Designing a nanobody against a cyanobacterial anti-sigma factor antagonist

The target, an anti-sigma factor antagonist from Cyanophyceae: MPPIATNSIVKVVRPSDSLNGNKINSFLKEVSEAISTETKAVLINLQDVIFMDSSGLGAIVSAFKTVCSVGVRFAICSINDQVKMLFELTGMDQVFDIFADQDEFVSKVLLS

The starting nanobody, numbered sequentially rather than by an antibody scheme: QVQLQESGGGLVQPGGSLRLSCAASGSISSSDTVGWYRQAPGKQREPVAISFGSGITFYAEPVKGRFTISRDNAQNKVYLQMNSLKPEDTAVYYCWLYATNRRSSSWGQGTQVTVSS

The two are predicted to dock like this:
Amino acid sequence: MPPIATNSIVKVVRPSDSLNGNKINSFLKEVSEAISTETKAVLINLQDVIFMDSSGLGAIVSAFKTVCSVGVRFAICSINDQVKMLFELTGMDQVFDIFADQDEFVSKVLLS
Amino acid sequence: QVQLQESGGGLVQPGGSLRLSCAASGSISSSDTVGWYRQAPGKQREPVAISFGSGITFYAEPVKGRFTISRDNAQNKVYLQMNSLKPEDTAVYYCWLYATNRRSSSWGQGTQVTVSS
Repeated sequence: MPPIATNSIVKVVRPSDSLNGNKINSFLKEVSEAISTETKAVLINLQDVIFMDSSGLGAIVSAFKTVCSVGVRFAICSINDQVKMLFELTGMDQVFDIFADQDEFVSKVLLS
Repeated sequence: QVQLQESGGGLVQPGGSLRLSCAASGSISSSDTVGWYRQAPGKQREPVAISFGSGITFYAEPVKGRFTISRDNAQNKVYLQMNSLKPEDTAVYYCWLYATNRRSSSWGQGTQVTVSS
């Protein structure tokens, strides 16, 4: 079976390097465009994000609200220690569904 | 790997102040994130304060307005000024550094802060 993480049911958004400035608008546009009538989940893969500040966190919160407002599942994976601390400090670790990586998300969310 | 050593902990009465220091064995880059965690007896370690290289800071809700993180990159030091201390602040406090270029974090050994009458 091909991986289902990039199929029509699950949409993966994987921002590059840092999530700030001009990249916030393109990130939020990509999240919005990932939602279709077939979409069951949007997974934000932060594997390539090496650093996140308050503006990046705001972008993630905006994506969360957009996805959840249409009844689609929102999840995050592959956060580094700096992002983890930021989420813990702001309480967002209690709000977001966070997985170690895409494989864990697939196994626990899609195959259960 | 940068090594971190905390100092300045101790026993203080409620309402008192302490200033924690953290010495780094190597350079703290302007791109590095620094912070403080704490762990009270029987509880999970929790973040207290974070300082980005940009100078932007975040604080956990229970310490906002009472604690101030600062950094001196030139002297490889991180500080936590703790004012209006409460018994609930009793914990081991850990200095923490995230080296962005190495994508790795470093921890200090911890310093005990006890707030008691």

All structures and binding effects here are predicted by computation, not measured in a laboratory.

With the binder edits Tyr98→Trp and Thr100→Gln in CDR3, is the predicted binding stronger or weaker than at the start? Stronger, and this design becomes the incumbent, the base for further edits. Tyr98 hydrogen-bonds to the target's Asn80 and rests against Gln82. The broader tryptophan covers Asn80, Asp81 and Gln82 and bonds instead to the backbone of target Ile50. Gln100 keeps threonine's contact with that isoleucine and also reaches Phe51. Either edit could supply the gain.

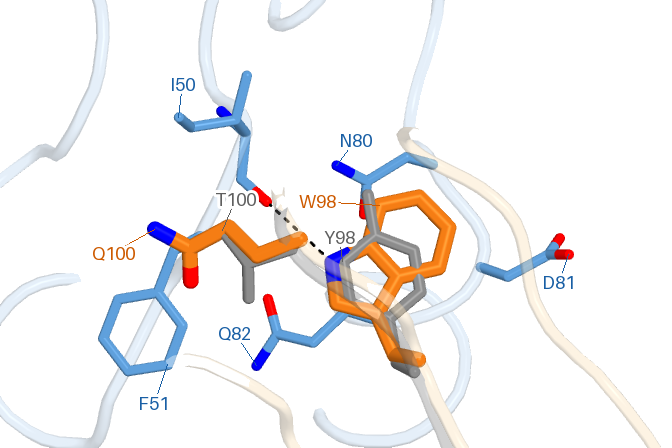
Tyr98→Trp and Thr100→Gln, with old side chains gray, new ones orange, and target Ile50, Phe51, Asn80, Asp81 and Gln82 blue. In every panel, a dashed line is a polar contact in that particular model; the discussion ignores those that don't recur across predictions.

True or false: with Gly35→Ser, Tyr59→Phe and Ser105→Thr, the binder is predicted to bind less well? False; it does about as well, and the incumbent stays. Position 35 loses a faint contact with target Met85, while 59 still grazes Leu89. The binder also gives up the hydrogen bond from 105 to target Asp81 and Phe58's contact with Leu89, at little apparent cost.

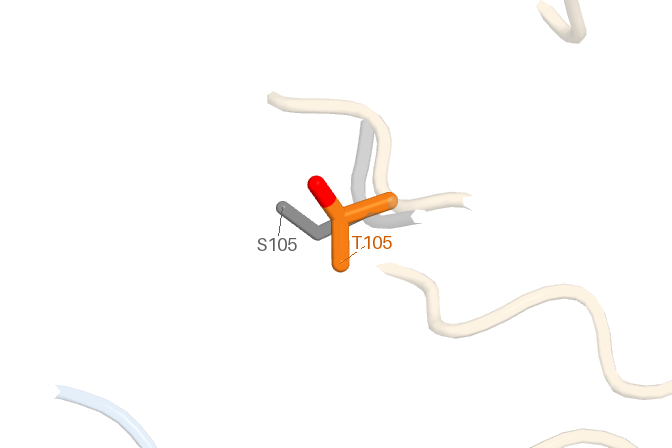
Ser105→Thr, with the old binder laid onto the new pose.

Is a design with Thr33→Lys, Phe52→Leu and Trp98→Gly worth making for tighter binding? No, it is predicted to bind far worse, and no reliable pose emerges. In the incumbent, Thr33 meets target Gln82, and Phe52 in CDR2 lies against Phe51, Asp53 and Leu86. Removing two aromatic side chains while adding a charge offers several possible causes.

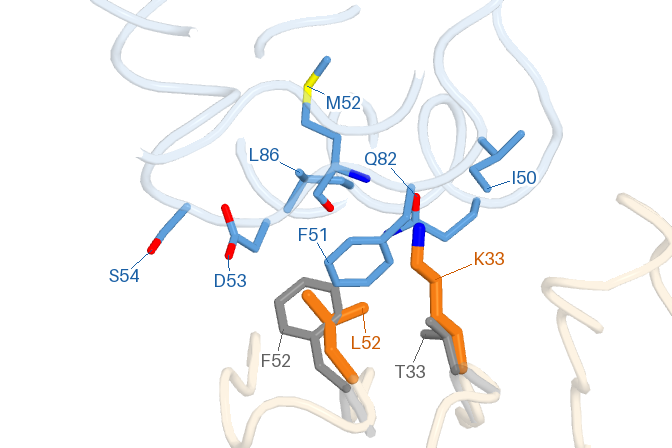
Phe52→Leu and Thr33→Lys on the earlier pose, near target Phe51, Asp53, Gln82 and Leu86.

Do Phe58→Val, Arg103→Lys and Ser105→Ala raise, lower or preserve predicted binding? They lower it sharply, leaving the placement uncertain. The incumbent's Phe58 touches target Ser54, Leu89 and Thr90, its Arg103 lies along target Ile50, and its Ser105 bonds to Asp81. Alanine cannot form that side-chain bond, but no single edit can be blamed.

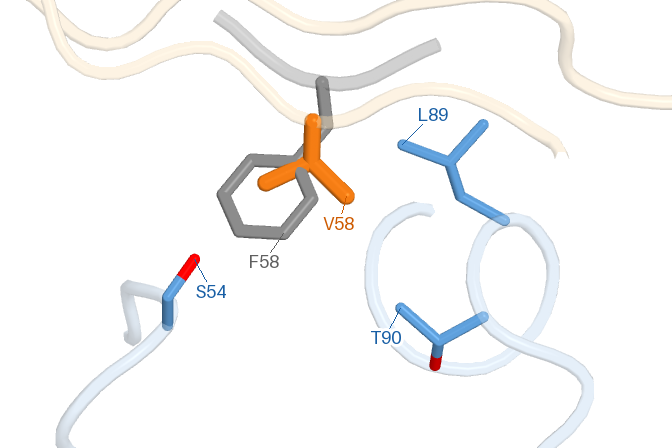
Phe58→Val beside target Ser54, Leu89 and Thr90.

Could Tyr59→Phe and Trp98→Leu give the binder a tighter hold? No, the modelled hold is looser and the pose doubtful. Phe59 has already appeared in a neutral design, so suspicion falls on leucine, which lacks both tryptophan's flat face and its hydrogen-bond donor.

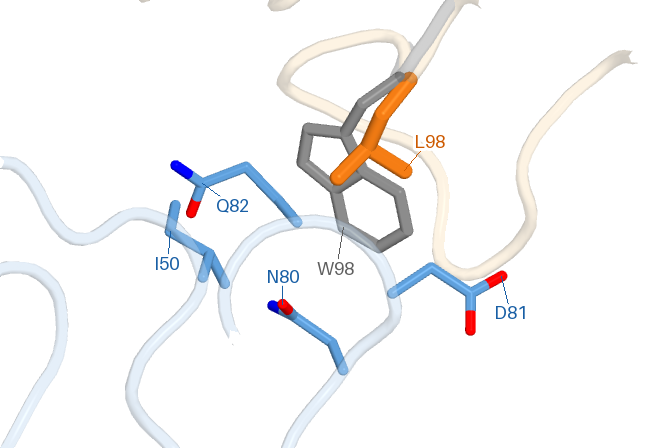
Trp98→Leu on the earlier pose, near target Ile50, Asn80, Asp81 and Gln82.

Is the design with Trp98→Ser alone a stronger or weaker binder? Far weaker by prediction, with no dependable pose. Serine can donate a hydrogen bond, but it is probably too short to reach the target's Ile50 backbone or cover Asn80 through Gln82.

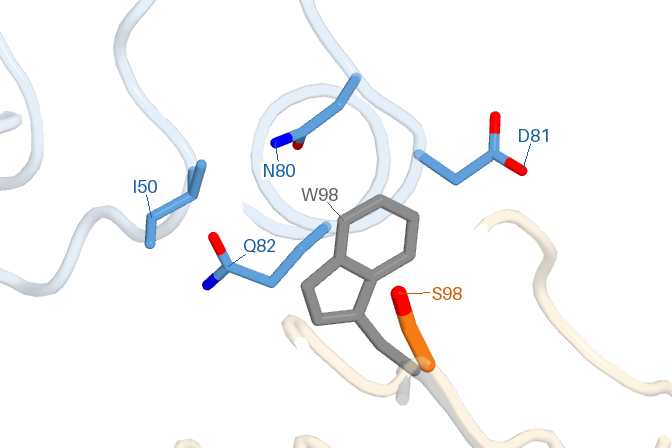
Trp98→Ser on the earlier pose, near target Ile50, Asn80, Asp81 and Gln82.

True or false: Trp98→Phe leaves the predicted binding below the incumbent's? True, far below, and the binder cannot be placed with confidence. An aromatic ring is evidently insufficient. Both tryptophan and the original tyrosine hydrogen-bond to the target, which suggests that this position needs a large ring with a polar group.

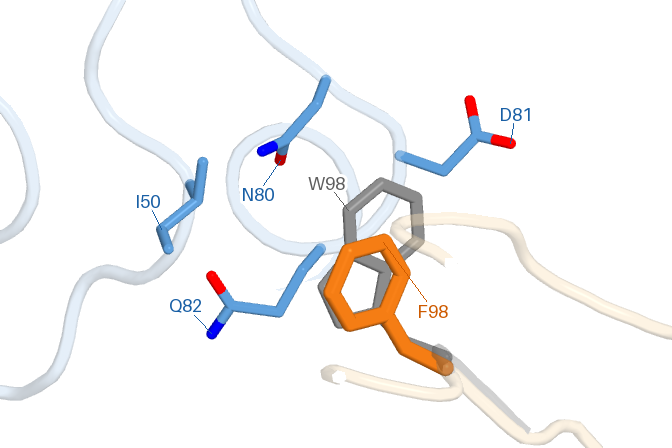
Trp98→Phe on the earlier pose, near target Ile50, Asn80, Asp81 and Gln82.

Would Trp96→Leu be worth synthesizing? No, computed binding is much worse and the pose is unresolved. This other CDR3 tryptophan sits against Gln82 and Met85 on a target helix, and leucine probably leaves part of that surface uncovered.

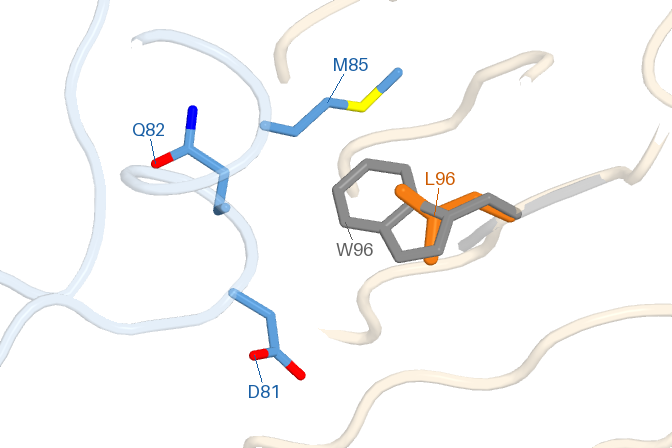
Trp96→Leu on the earlier pose, near target Asp81, Gln82 and Met85.

What do Gly35→Ile and Trp96→Phe do to predicted binding? They lower it greatly, with no trustworthy pose. Both binder positions border target Met85. The smaller ring may cover too little, the isoleucine may crowd the space that glycine leaves open, or both.

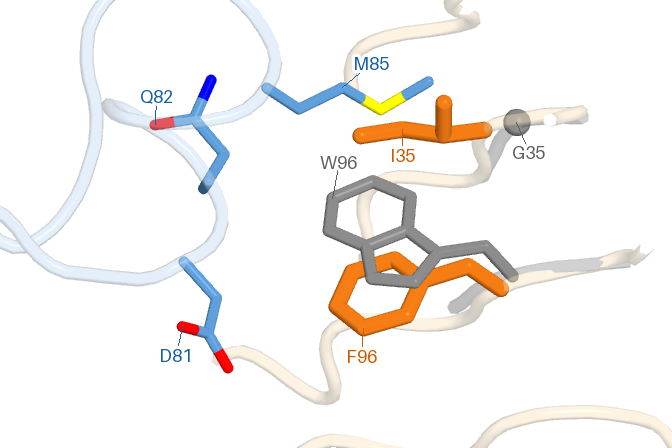
Trp96→Phe and Gly35→Ile on the earlier pose, near target Asp81, Gln82 and Met85.

Might Arg103→Glu tighten the grip? No, the predicted grip is far looser and the pose unsettled. Arginine's long side chain lies against target Ile50, in a loop that also carries Asp48. Glutamate is shorter and may be repelled by that acid, although the incumbent shows no salt bridge there.

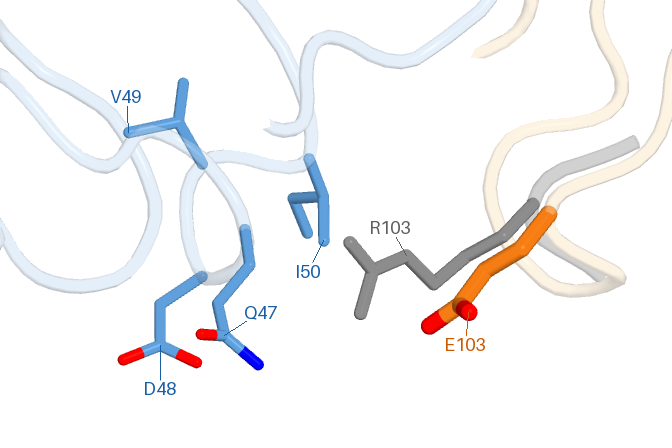
Arg103→Glu on the earlier pose, near target Gln47, Asp48, Val49 and Ile50.

Do Ile50→Val, Tyr59→Leu and Ser105→Arg make a stronger or weaker binder? A much weaker one in the model, lacking a credible pose. The binder's own Ile50, in CDR2, presses against target Met85 and Leu89. Valine may loosen that hydrophobic fit, or arginine may be too bulky beside Asp81 despite its complementary charge. The effect of Leu59 cannot be separated out.

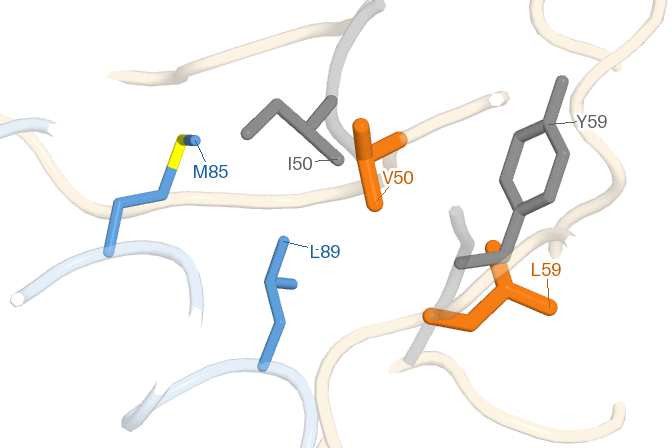
Binder Ile50→Val and Tyr59→Leu near target Met85 and Leu89.

True or false: Thr33→Ser, Thr57→Ser and Phe58→Val weaken the predicted binding? False; it is far better, and this design becomes the incumbent. Val58 gives up target Ser54 and Thr90 and settles against Leu86 and Leu89, a plausible match for a compact hydrophobic group. Ser33 only brushes Phe51 and Gln82, position 57 remains without lasting contact, and binder Tyr37 loses its hydrogen bond to Glu88. The credit cannot be divided, but valine at 58 is clearly acceptable in this setting, despite its earlier appearance in a poor design.

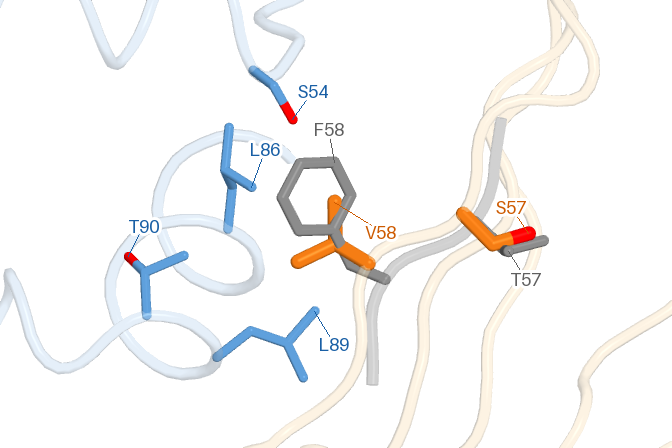
Phe58→Val and Thr57→Ser, shown with target Ser54, Leu86, Leu89 and Thr90.

Is a design with Phe52→Tyr, Arg103→Lys and Ser105→Leu worth making? No, it is expected to bind far worse, and its placement is unclear. Tyrosine adds a hydroxyl where Phe52 fits against target Phe51, Asp53 and Leu86, and leucine cannot keep serine's bond to Asp81. Lys103 now features in two poor designs, though never alone.

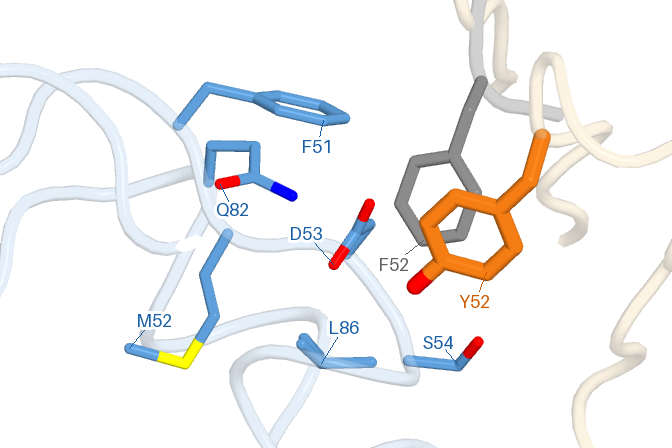
Phe52→Tyr near target Phe51, Met52, Asp53, Ser54, Gln82 and Leu86.

Does Ser105→Thr alone raise, lower or preserve predicted binding? It preserves it, so the incumbent is kept. This time threonine retains the contact and hydrogen bond with target Asp81. Binder Tyr37 also regains its bond to Glu88, with no evident benefit.

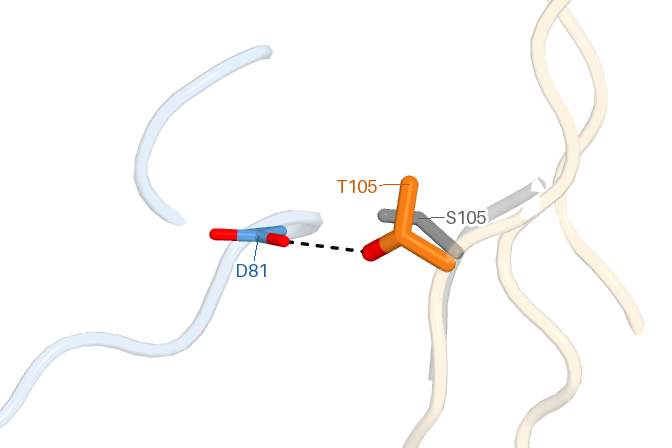
Ser105→Thr beside target Asp81.

Could Val58→Ala and Ser105→Asn secure a firmer hold? No, the computed hold is looser. Asn105 still bonds to target Asp81, whereas Ala58 loses Leu86 and only skims Ser54 and Leu89. The lost hydrophobic contact is the likelier cause.

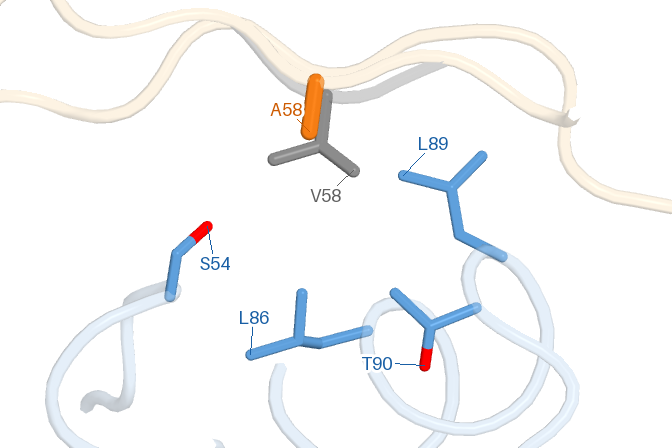
Val58→Ala near target Ser54, Leu86, Leu89 and Thr90.

With Ser33→Tyr, Ile50→Phe and Val58→Met, is the binder stronger or weaker? Far weaker, the prediction says, and no convincing pose is found. All three side chains grow, two of them where the binder already meets target Met85, Leu86 and Leu89. Crowding is a reasonable guess.

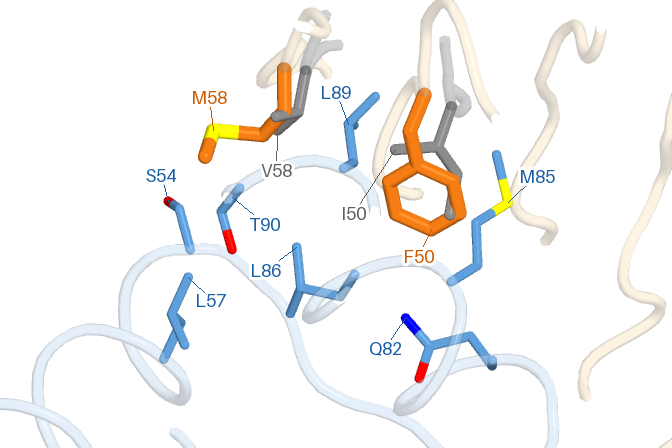
Binder Val58→Met and Ile50→Phe near target Ser54, Met85, Leu86 and Leu89.

True or false: Ile56→Ser reduces predicted binding? False; it improves it, and the design takes over as incumbent. Neither residue at this CDR2 position makes lasting contact with the target, so the contacts do not explain the gain. Serine may simply suit the loop better.

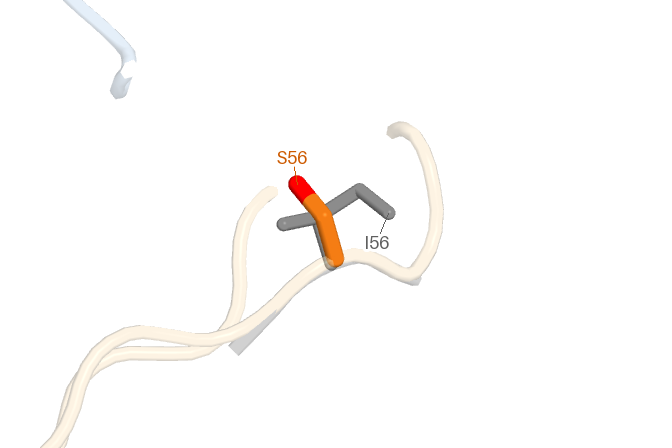
Ile56→Ser, with no target residue close enough to draw.

Do Ser33→Phe, Gly35→Ser and Phe52→Asp merit synthesis? No, predicted binding falls steeply and the pose becomes unreliable. Aspartate replaces a ring that rests on target Phe51 and Leu86, and it could repel Asp53. Phe33 may also crowd Gln82, while Ser35 has been tolerated before.

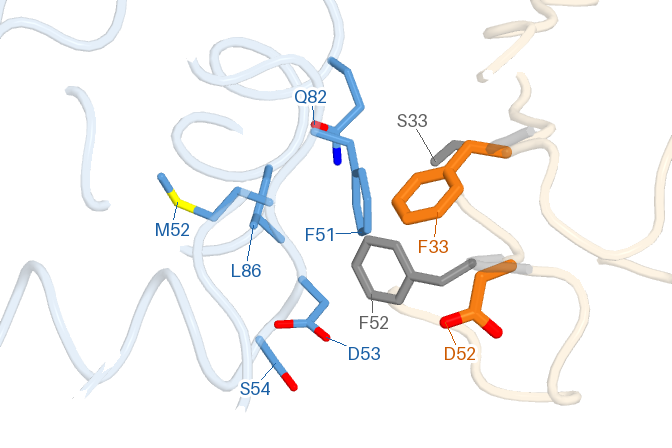
Phe52→Asp and Ser33→Phe near target Phe51, Asp53, Gln82 and Leu86.

Does Ala99→Ser raise, lower or preserve the modelled binding? It preserves it, and the incumbent stands. Although this CDR3 position lies between two contact residues, neither alanine nor serine engages the target consistently.

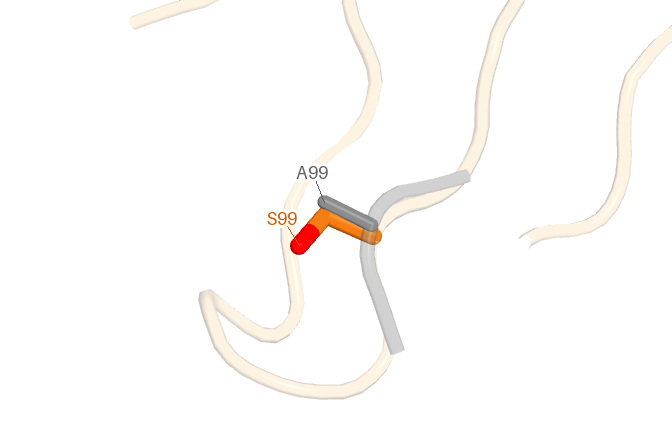
Ala99→Ser, with no target residue close enough to draw.

The best design carries Thr33→Ser, Ile56→Ser, Thr57→Ser, Phe58→Val, Tyr98→Trp and Thr100→Gln. It has a confidently modelled interface and is predicted to bind far better than the starting nanobody.

Its sequence: QVQLQESGGGLVQPGGSLRLSCAASGSISSSDSVGWYRQAPGKQREPVAISFGSGSSVYAEPVKGRFTISRDNAQNKVYLQMNSLKPEDTAVYYCWLWAQNRRSSSWGQGTQVTVSS

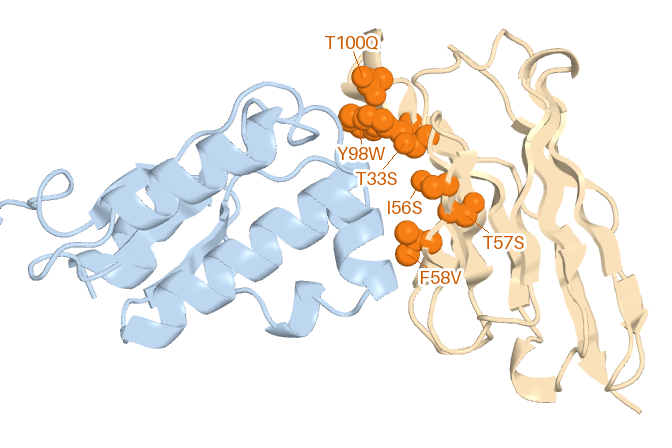
The final complex, with the target pale blue, the binder pale orange and the changed side chains as orange spheres.

The predictions favor a binder that covers the target's helical Met85, Leu86 and Leu89 with closely fitting hydrophobic groups: Ile50, Phe52 and Val58 from CDR2, supported by framework Tyr37 and Pro47. In CDR3 they favor tryptophan at 96, against Gln82 and Met85, and at 98, spanning Asn80 through Gln82 while bonding to the target's Ile50 backbone. Long polar side chains, Gln100 and Arg103, lie along that same isoleucine. A small polar residue suits 105 beside Asp81, and serine is favored at 56 for reasons the contacts leave open.

The clearest things to avoid are smaller replacements for either tryptophan and an acid at 103. On the less certain evidence of combined edits, the predictions also discourage replacing binder Ile50 or Phe52, trimming 58 to alanine, and adding bulk at 33 or 105.